Q: What surface of the target does the binder cover?

A: A mostly helical face of the RNA polymerase sigma-70 region 2 domain-containing protein from Chitinophaga tropicalis, where aromatic and leucine side chains lie among charged ones. Every structure and outcome here is a computational prediction, with no experimental measurement behind it.

Q: The target sequence is: MICYFYTKQTGVLDIRHIYDEKDVLTRIAAGDEEAFSLLFNHYRNRIYTIAYKLTESAPLSEEILLDVFLKVWLKRERLSELEHFTAYLFTITRNHVFSTLKQLSLRRQAEDEVRLDEYLLQSSNTDYSLQEKYEHLNTRNITPTNS

The starting design, a 94-residue minibinder, is: SELDALFEEVVRLVRRKSGSRVVLSSSPVRYFEQAARRKGISREEAVADLRELVEALDAARSPEEVKEEVRRFAARYVLDSPRLLAVFLRILEA

Here is the predicted structure of the unmutated complex.
């Protein structure tokens, strides 16, 4: 079934914006790549914007966009079982963004600890306070994301 | 074409290095060229990017490394091409 979109500003039916989400999800479940492209076109700017607002990084946002839609593709046979696909999509987007930010924070924390340990070893085997290591760990304040 | 040969090599390396049985139903070259153009990436830079992917895949030591290299490359181009996204999703799911 073709759905028509009415644009209030122009007062004209614009058939170029026909998007039937139930039909698209059903076709995607059968492996229809053209239907998947329609889904992607419909959501990509909103998903990218969410990712960019949270990461402030174009490269990370592009990677998150790919990962989110890869997850959608892998779950494709179950998409029509979702009661609220849009809510599902934004949920996995938000969760993936937070998981990405958490991994970046943990990597930076591990790198800082290695550099501090190397500095301490170079200081003639003098033991340094664990307080300095603890201070560096306490500056990381990224809330864990669900997995 | 050079891009056709490079994409064939990407698929061949993905199959060899990860045990994938991926087969592309159509050539991704037109979609790749369009995505590069929309992103403002010159054809020369896009070809170089694809060559670098081939080299990275040839050096990869595990199926996980293969998928990570493909994922990183694809992420640069798929925002501007839904059809190219579909191609890379087939490669990555395998």
């Amino acid at each position: 079934m073709i759905c028509y979109f009415y644009t209030k500003q122009t007062g004209v039916l614009d058939i170029r914006h026909i998007y039937d989400e139930k039909d698209v999800l059903t076709r995607i479940a059968a492996g229809d790549e053209e239907a998947f492209s329609l889904l992607f076109n419909h959501y990509r700017n909103r998903i990218y914007t969410i990712a960019y607002k949270l990461t402030e990084s174009a490269p990370l946002s592009e990677e998150i966009l790919l990962d989110v839609f890869l997850k959608v593709w892998l779950k494709r046979e179950r998409l029509s079982e979702l009661e609220h696909f849009t809510a599902y999509l934004f949920t996995i987007t938000r969760n993936h963004v937070f998981s990405t930010l958490k991994q970046l924070s943990l990597r930076r924390q591990a790198e800082d600890e290695v550099r501090l340990d190397e500095y301490l070893l170079q200081s003639s085997n003098t033991d340094y306070s664990l307080q300095e290591k603890y201070e560096h760990l306490n500056t990381r304040n990224i809330t864990p994301t669900n997995s | 074409s050079e891009l056709d040969a490079l994409f064939e090599e990407v698929v061949r390396l993905v199959r060899r290095k990860s045990g994938s049985r991926v087969v592309l139903s159509s050539s991704p070259v037109r979609y790749f060229e369009q995505a590069a153009r929309r992103k403002g990436i010159s054809r020369e830079e896009a070809v170089a990017d694809l060559r670098e992917l081939v080299e990275a895949l040839d050096a990869a030591r595990s199926p996980e490394e293969v998928k990570e290299e493909v994922r990183r490359f694809a992420a640069r181009y798929v925002l501007d091409s839904p059809r190219l996204l579909a191609v890379f999703l087939r490669i990555l799911e395998a």

Each design is compared with the best so far, the baseline. What does the binder substitution L92F do?

A: Leu92, in the binder's fifth helix, rests against the target's Leu66 and Leu70. The design ranks far worse, and no reliable binding pose emerges. Phenylalanine is also hydrophobic, but its rigid ring may be too bulky here.

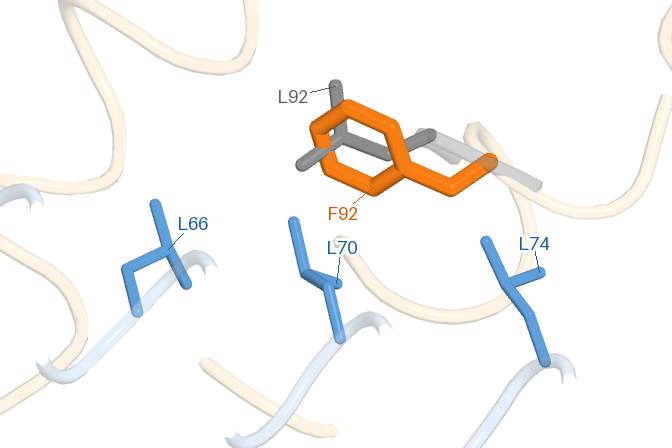
L92F beside the target's Leu66, Leu70 and Leu74, with the old side chain gray, the new one orange and target residues blue. Dashes in these pictures mark polar contacts in a single prediction; a bond that most other predictions lack is treated as absent in the text.

Q: And E93W, next door?

A: Binder Glu93 hydrogen-bonds to the target's Trp73, lies against Trp73 and Leu74, and forms a salt bridge with the target's Arg76. The calculation strongly disfavors tryptophan and cannot place the binder with confidence. Losing the carboxylate and adding bulk could both contribute.

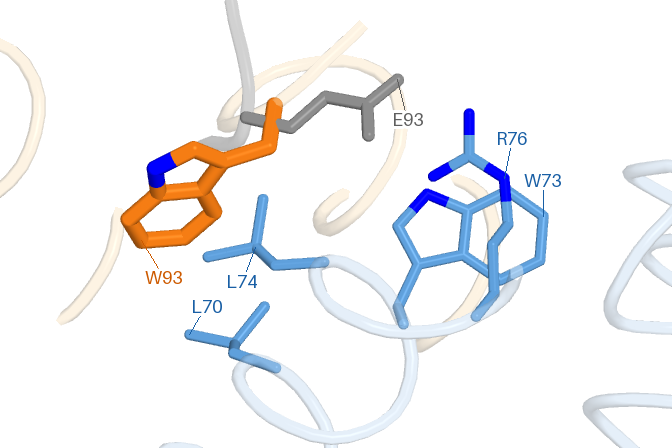
E93W with the target's Leu70, Trp73, Leu74 and Arg76.

Q: What about L89M together with E93V?

A: Binder Leu89 nestles among the target's Phe36, Leu70 and Trp73, one helical turn from Glu93 and its polar bonds. This pair is predicted to be very harmful, leaving no dependable pose. Valine cannot form a salt bridge, and flexible methionine may fit less snugly, but their effects cannot be separated.

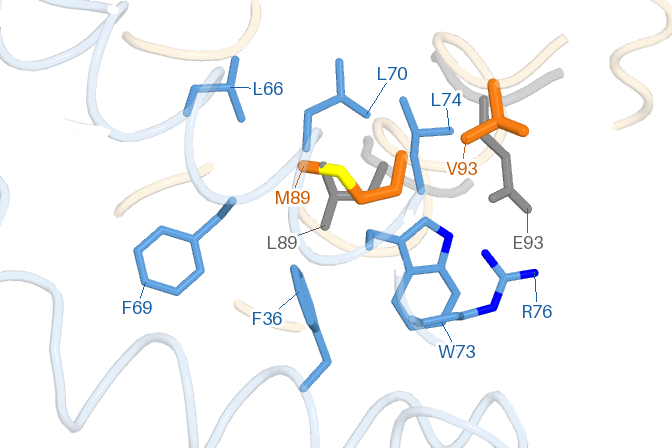
L89M and E93V with target residues including Phe36, Leu70, Trp73 and Arg76.

Q: Suppose L79G is paired with E93D?

A: Leu79, in the binder's fourth helix, touches the target's Tyr48 and Leu65, while its backbone hydrogen-bonds to Arg44. Glu93 again starts against Trp73, Leu74 and Arg76. The design ranks far worse.

Gly79 keeps only the backbone bond. Asp93 keeps the hydrogen bond and salt bridge but stops packing on Trp73, and binder Arg90 loses its contacts with the target's Gly31 and Trp73. Lost packing at either site could be responsible.

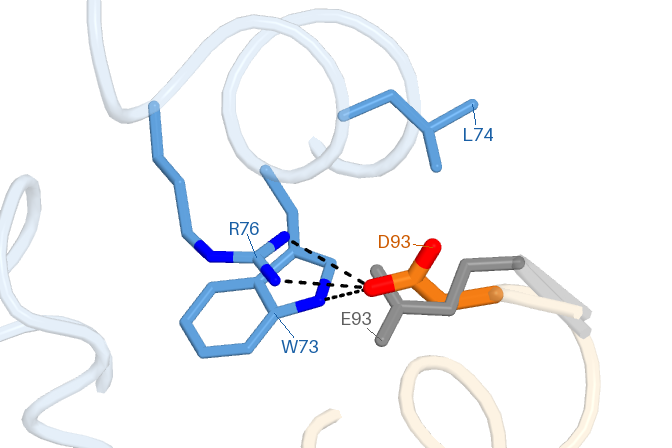
E93D with the target's Trp73, Leu74 and Arg76.

Q: How do L79P and P82F fare?

A: Leu79 makes those same contacts, and Pro82, in the binder's fifth helix, sits on the target's Ser37, Phe40 and Asn41, with a backbone hydrogen bond to Ser37. The combination is heavily disfavored, and its pose is uncertain. Proline may distort the fourth helix, or phenylalanine may crowd the target.

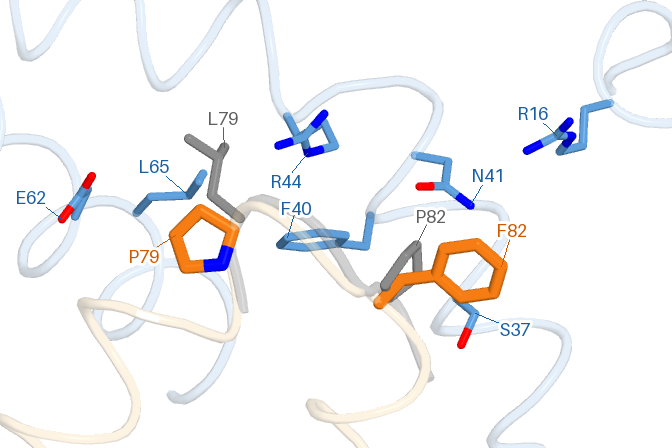
L79P and P82F with target residues including Ser37, Phe40, Arg44 and Leu65.

Q: What happens with A74G?

A: Ala74, in the binder's fourth helix, only grazes the target's Leu66. This design ranks better and becomes the baseline. Gly74 is just as peripheral, but binder Pro82 gains contact with the target's Arg44, and binder Arg71 comes off Leu66. The binder may settle a little differently, though the contacts offer no clear explanation.

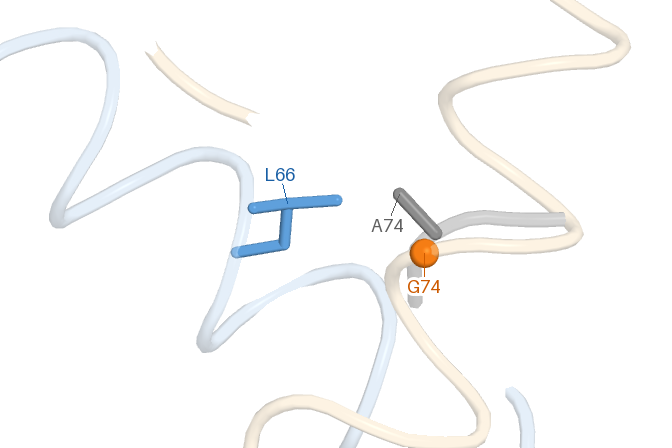
A74G near the target's Leu66.

Q: With Gly74 in place, what about A75Y?

A: Binder Ala75 lies against the target's Glu62, Glu63 and Leu66. Tyrosine is predicted to be very harmful. It still touches Glu63 and Leu66, but binder Arg71 loses its salt bridge to Glu63, and binder Leu79 leaves Tyr48 for Glu62 and Leu66. A new salt bridge from binder Asp80 to the target's Arg44 does not compensate. The large ring probably forces the helix to shift.

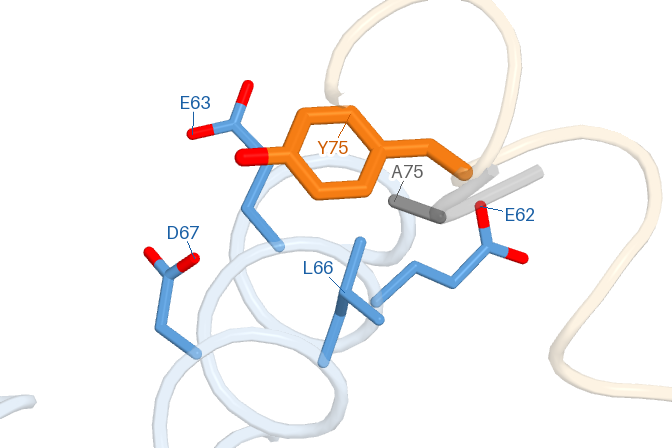
A75Y with the target's Glu62, Glu63, Leu66 and Asp67.

Q: And D80Y?

A: Asp80, in the binder's fourth helix, barely reaches the target's Arg44. The calculation favors tyrosine, which joins Gly74 in the baseline. Tyr80 only brushes Arg44 and Glu62, and binder Lys39 loses its salt bridge to Glu62, so the contacts do not account for the gain. Removing a negative charge near the target's Glu62 might help.

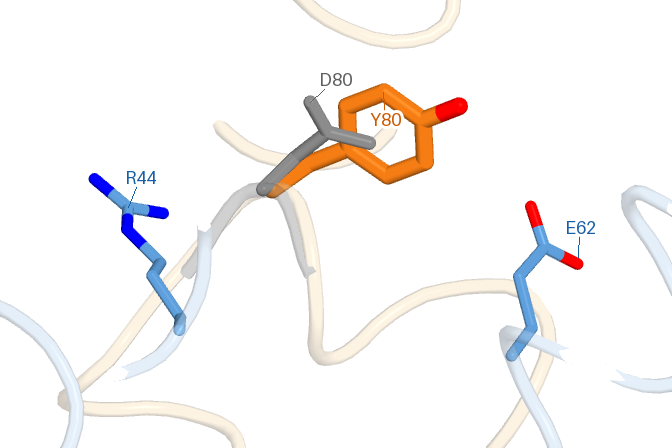
D80Y with the target's Arg44 and Glu62.

Q: What does R76H do in the binder?

A: The binder's own Arg76, in the fourth helix, makes only glancing contact with the target's Glu62. The design ranks worse, even though His76 packs on the target's Pro59 and hydrogen-bonds to Glu62. Arginine's positive charge may suit this acidic stretch better than a mostly neutral histidine.

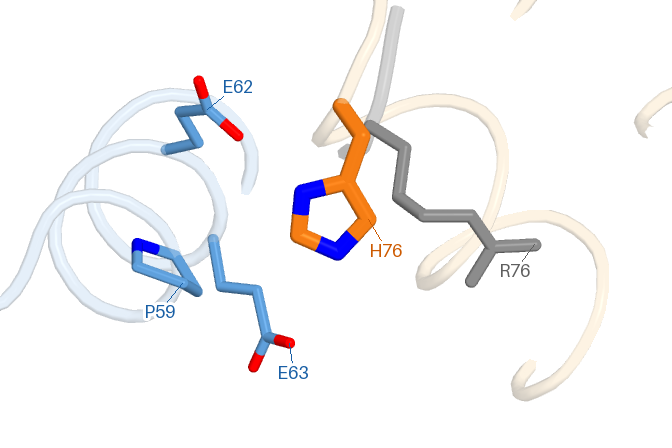
Binder substitution R76H with the target's Pro59, Glu62 and Glu63.

Q: What about Y80H?

A: Binder Tyr80 skims the target's Arg44 and Glu62. Histidine is predicted to be harmless, ranking about level, so Tyr80 stays. His80 just brushes Arg44, and the salt bridge from binder Lys39 to Glu62 returns. That bridge seems to matter little, and both rings fit the idea that shedding aspartate's charge is useful here.

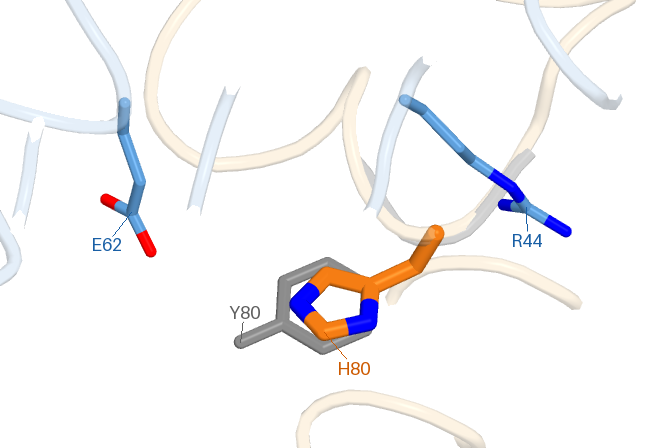
Y80H with the target's Arg44 and Glu62.

Q: And S81D?

A: Ser81, in the loop between the binder's fourth and fifth helices, hardly touches the target's Arg44. Aspartate is strongly disfavored. It makes no more contact than serine, so the interface does not explain the result. It may disturb the turn that positions the two helices.

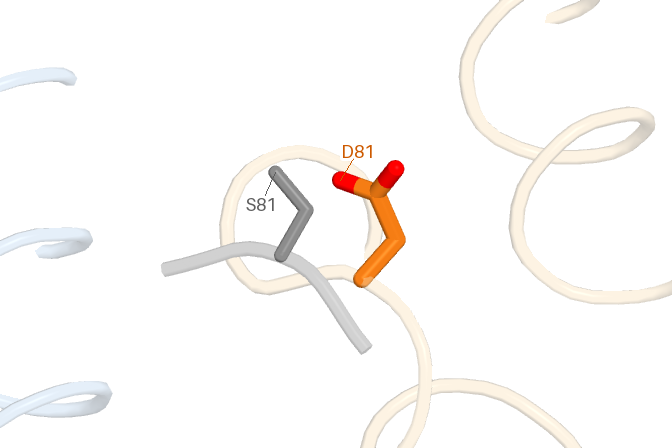
S81D, with no target residue close enough to be drawn.

Q: How does L79Y do together with P82G?

A: Binder Leu79 packs on the target's Tyr48 and Leu65 and has its backbone bond to Arg44. Binder Pro82 covers Ser37, Phe40, Asn41 and Arg44, and bonds to Ser37. The pair is predicted to be helpful, and both substitutions enter the baseline.

Tyr79 keeps leucine's contacts, also packs on Arg44, and hydrogen-bonds to the target's Asn45. Gly82 scarcely touches the target, while binder Arg83 now meets Ser37. Binder Arg90 and Glu93 lose packing on Glu33 and Leu74, respectively. A ring with a polar tip plausibly suits this partly polar patch, but neither substitution can be credited alone.

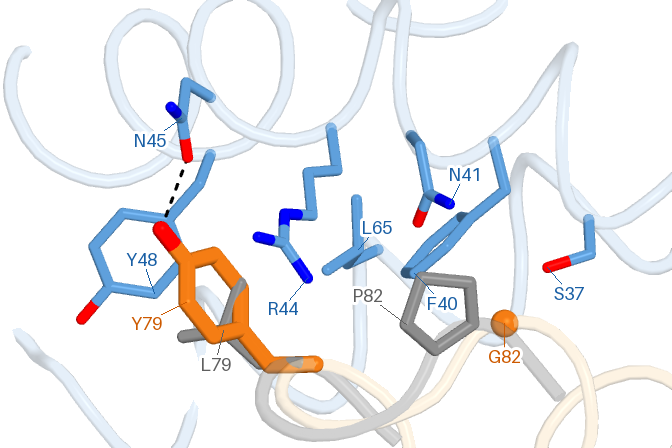
L79Y and P82G with target residues including Ser37, Arg44, Asn45, Tyr48 and Leu65.

Q: What about L89V with R90V?

A: Binder Leu89 sits among the target's Phe36, Leu70 and Trp73. Binder Arg90 forms a salt bridge with Glu33, hydrogen-bonds to the Gly31 backbone and lies on Trp73, close to the target's like-charged Arg76. The design ranks far worse, with no trustworthy pose. Valine is shorter than both, uncharged and a poor helix former, so either change could be costly.

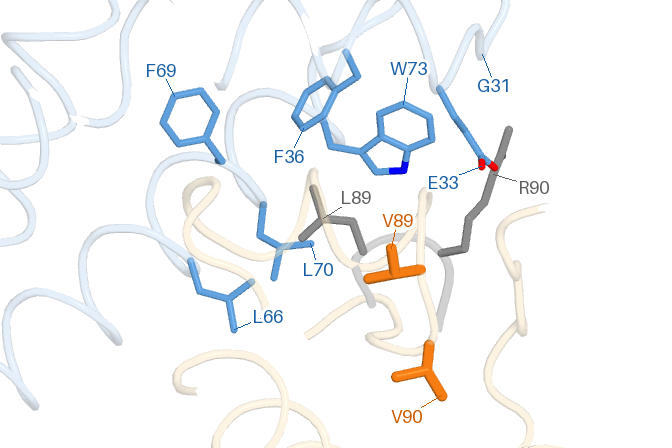
L89V and R90V laid onto the baseline's pose, with target residues including Glu33, Phe36, Leu70 and Trp73.

Q: And D49E?

A: Asp49, in the binder's third helix, has no lasting contact with the target. The ranking is essentially unchanged, and the baseline stays. Glu49 also makes no steady contact and carries the same charge, which probably explains the indifference.

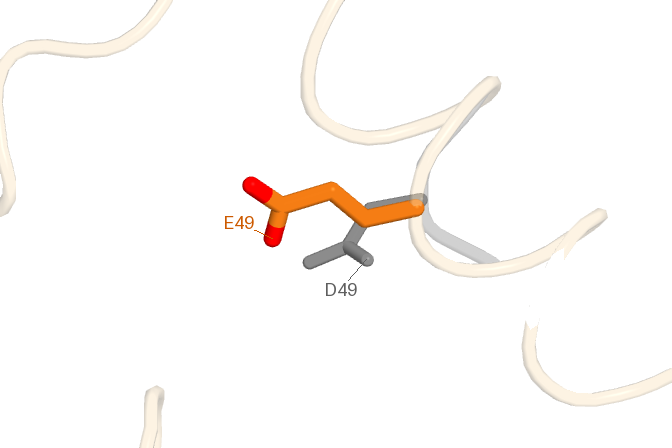
D49E, with no target residue near enough to be drawn.

Q: What do R71K and R90D do?

A: Arg71, in the binder's fourth helix, forms salt bridges with the target's Glu63 and Asp67, while Arg90 engages Gly31, Glu33 and Trp73. The calculation disfavors this pair, and neither is kept.

Lys71 holds Asp67 and touches Leu66 but loses Glu63. Asp90 gives up arginine's contacts and puts a negative charge beside Glu33, while binder Glu93 shifts its packing from Trp73 to Leu74. Poorer charge matching is the likely cause, with each substitution's share unknown.

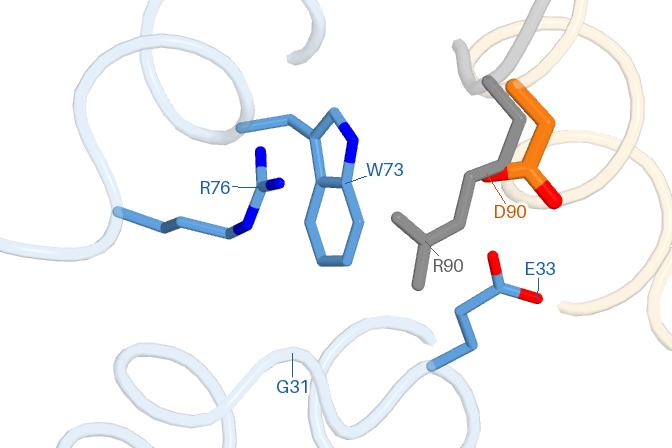
R90D with the target's Gly31, Glu33, Trp73 and Arg76.

Q: Which design is best overall?

A: The one carrying A74G, L79Y, D80Y and P82G. It ranks far better than the start, and its interface is confidently predicted.

Its sequence is: SELDALFEEVVRLVRRKSGSRVVLSSSPVRYFEQAARRKGISREEAVADLRELVEALDAARSPEEVKEEVRRFGARYVYYSGRLLAVFLRILEA

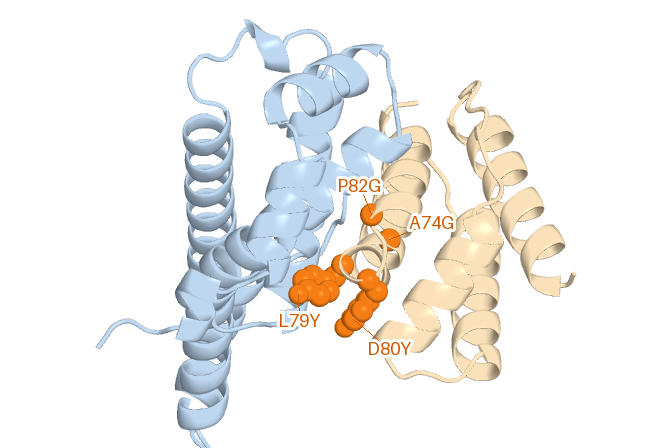
The final complex, with the target pale blue, the binder pale orange and side chains that differ from the start as orange spheres.

Q: So what does this target want from a binder?

A: The predictions favor a hydrophobic center, with binder Leu85, Leu89 and Leu92 covering the target's Phe36, Phe40, Phe69, Leu70 and Trp73, and binder Val78 and a small Ala75 against Leu66. Around it they favor matched charges: binder Arg71 facing Glu63 and Asp67, Arg90 facing Glu33, and Glu93 facing the target's Arg76 and Trp73. Arginine is also preferred to histidine at binder position 76.

Toward the target's Arg44, Asn45 and Tyr48, the favored arrangement is binder Tyr79 together with Gly82. Glycine does well at 74, as does tyrosine or histidine at 80.

The predictions argue against large rings at binder positions 75, 92 and 93, and aspartate at 81. From paired substitutions, and so less certainly, they also discourage glycine or proline at 79, replacing Leu89, and giving up the arginines at 71 and 90.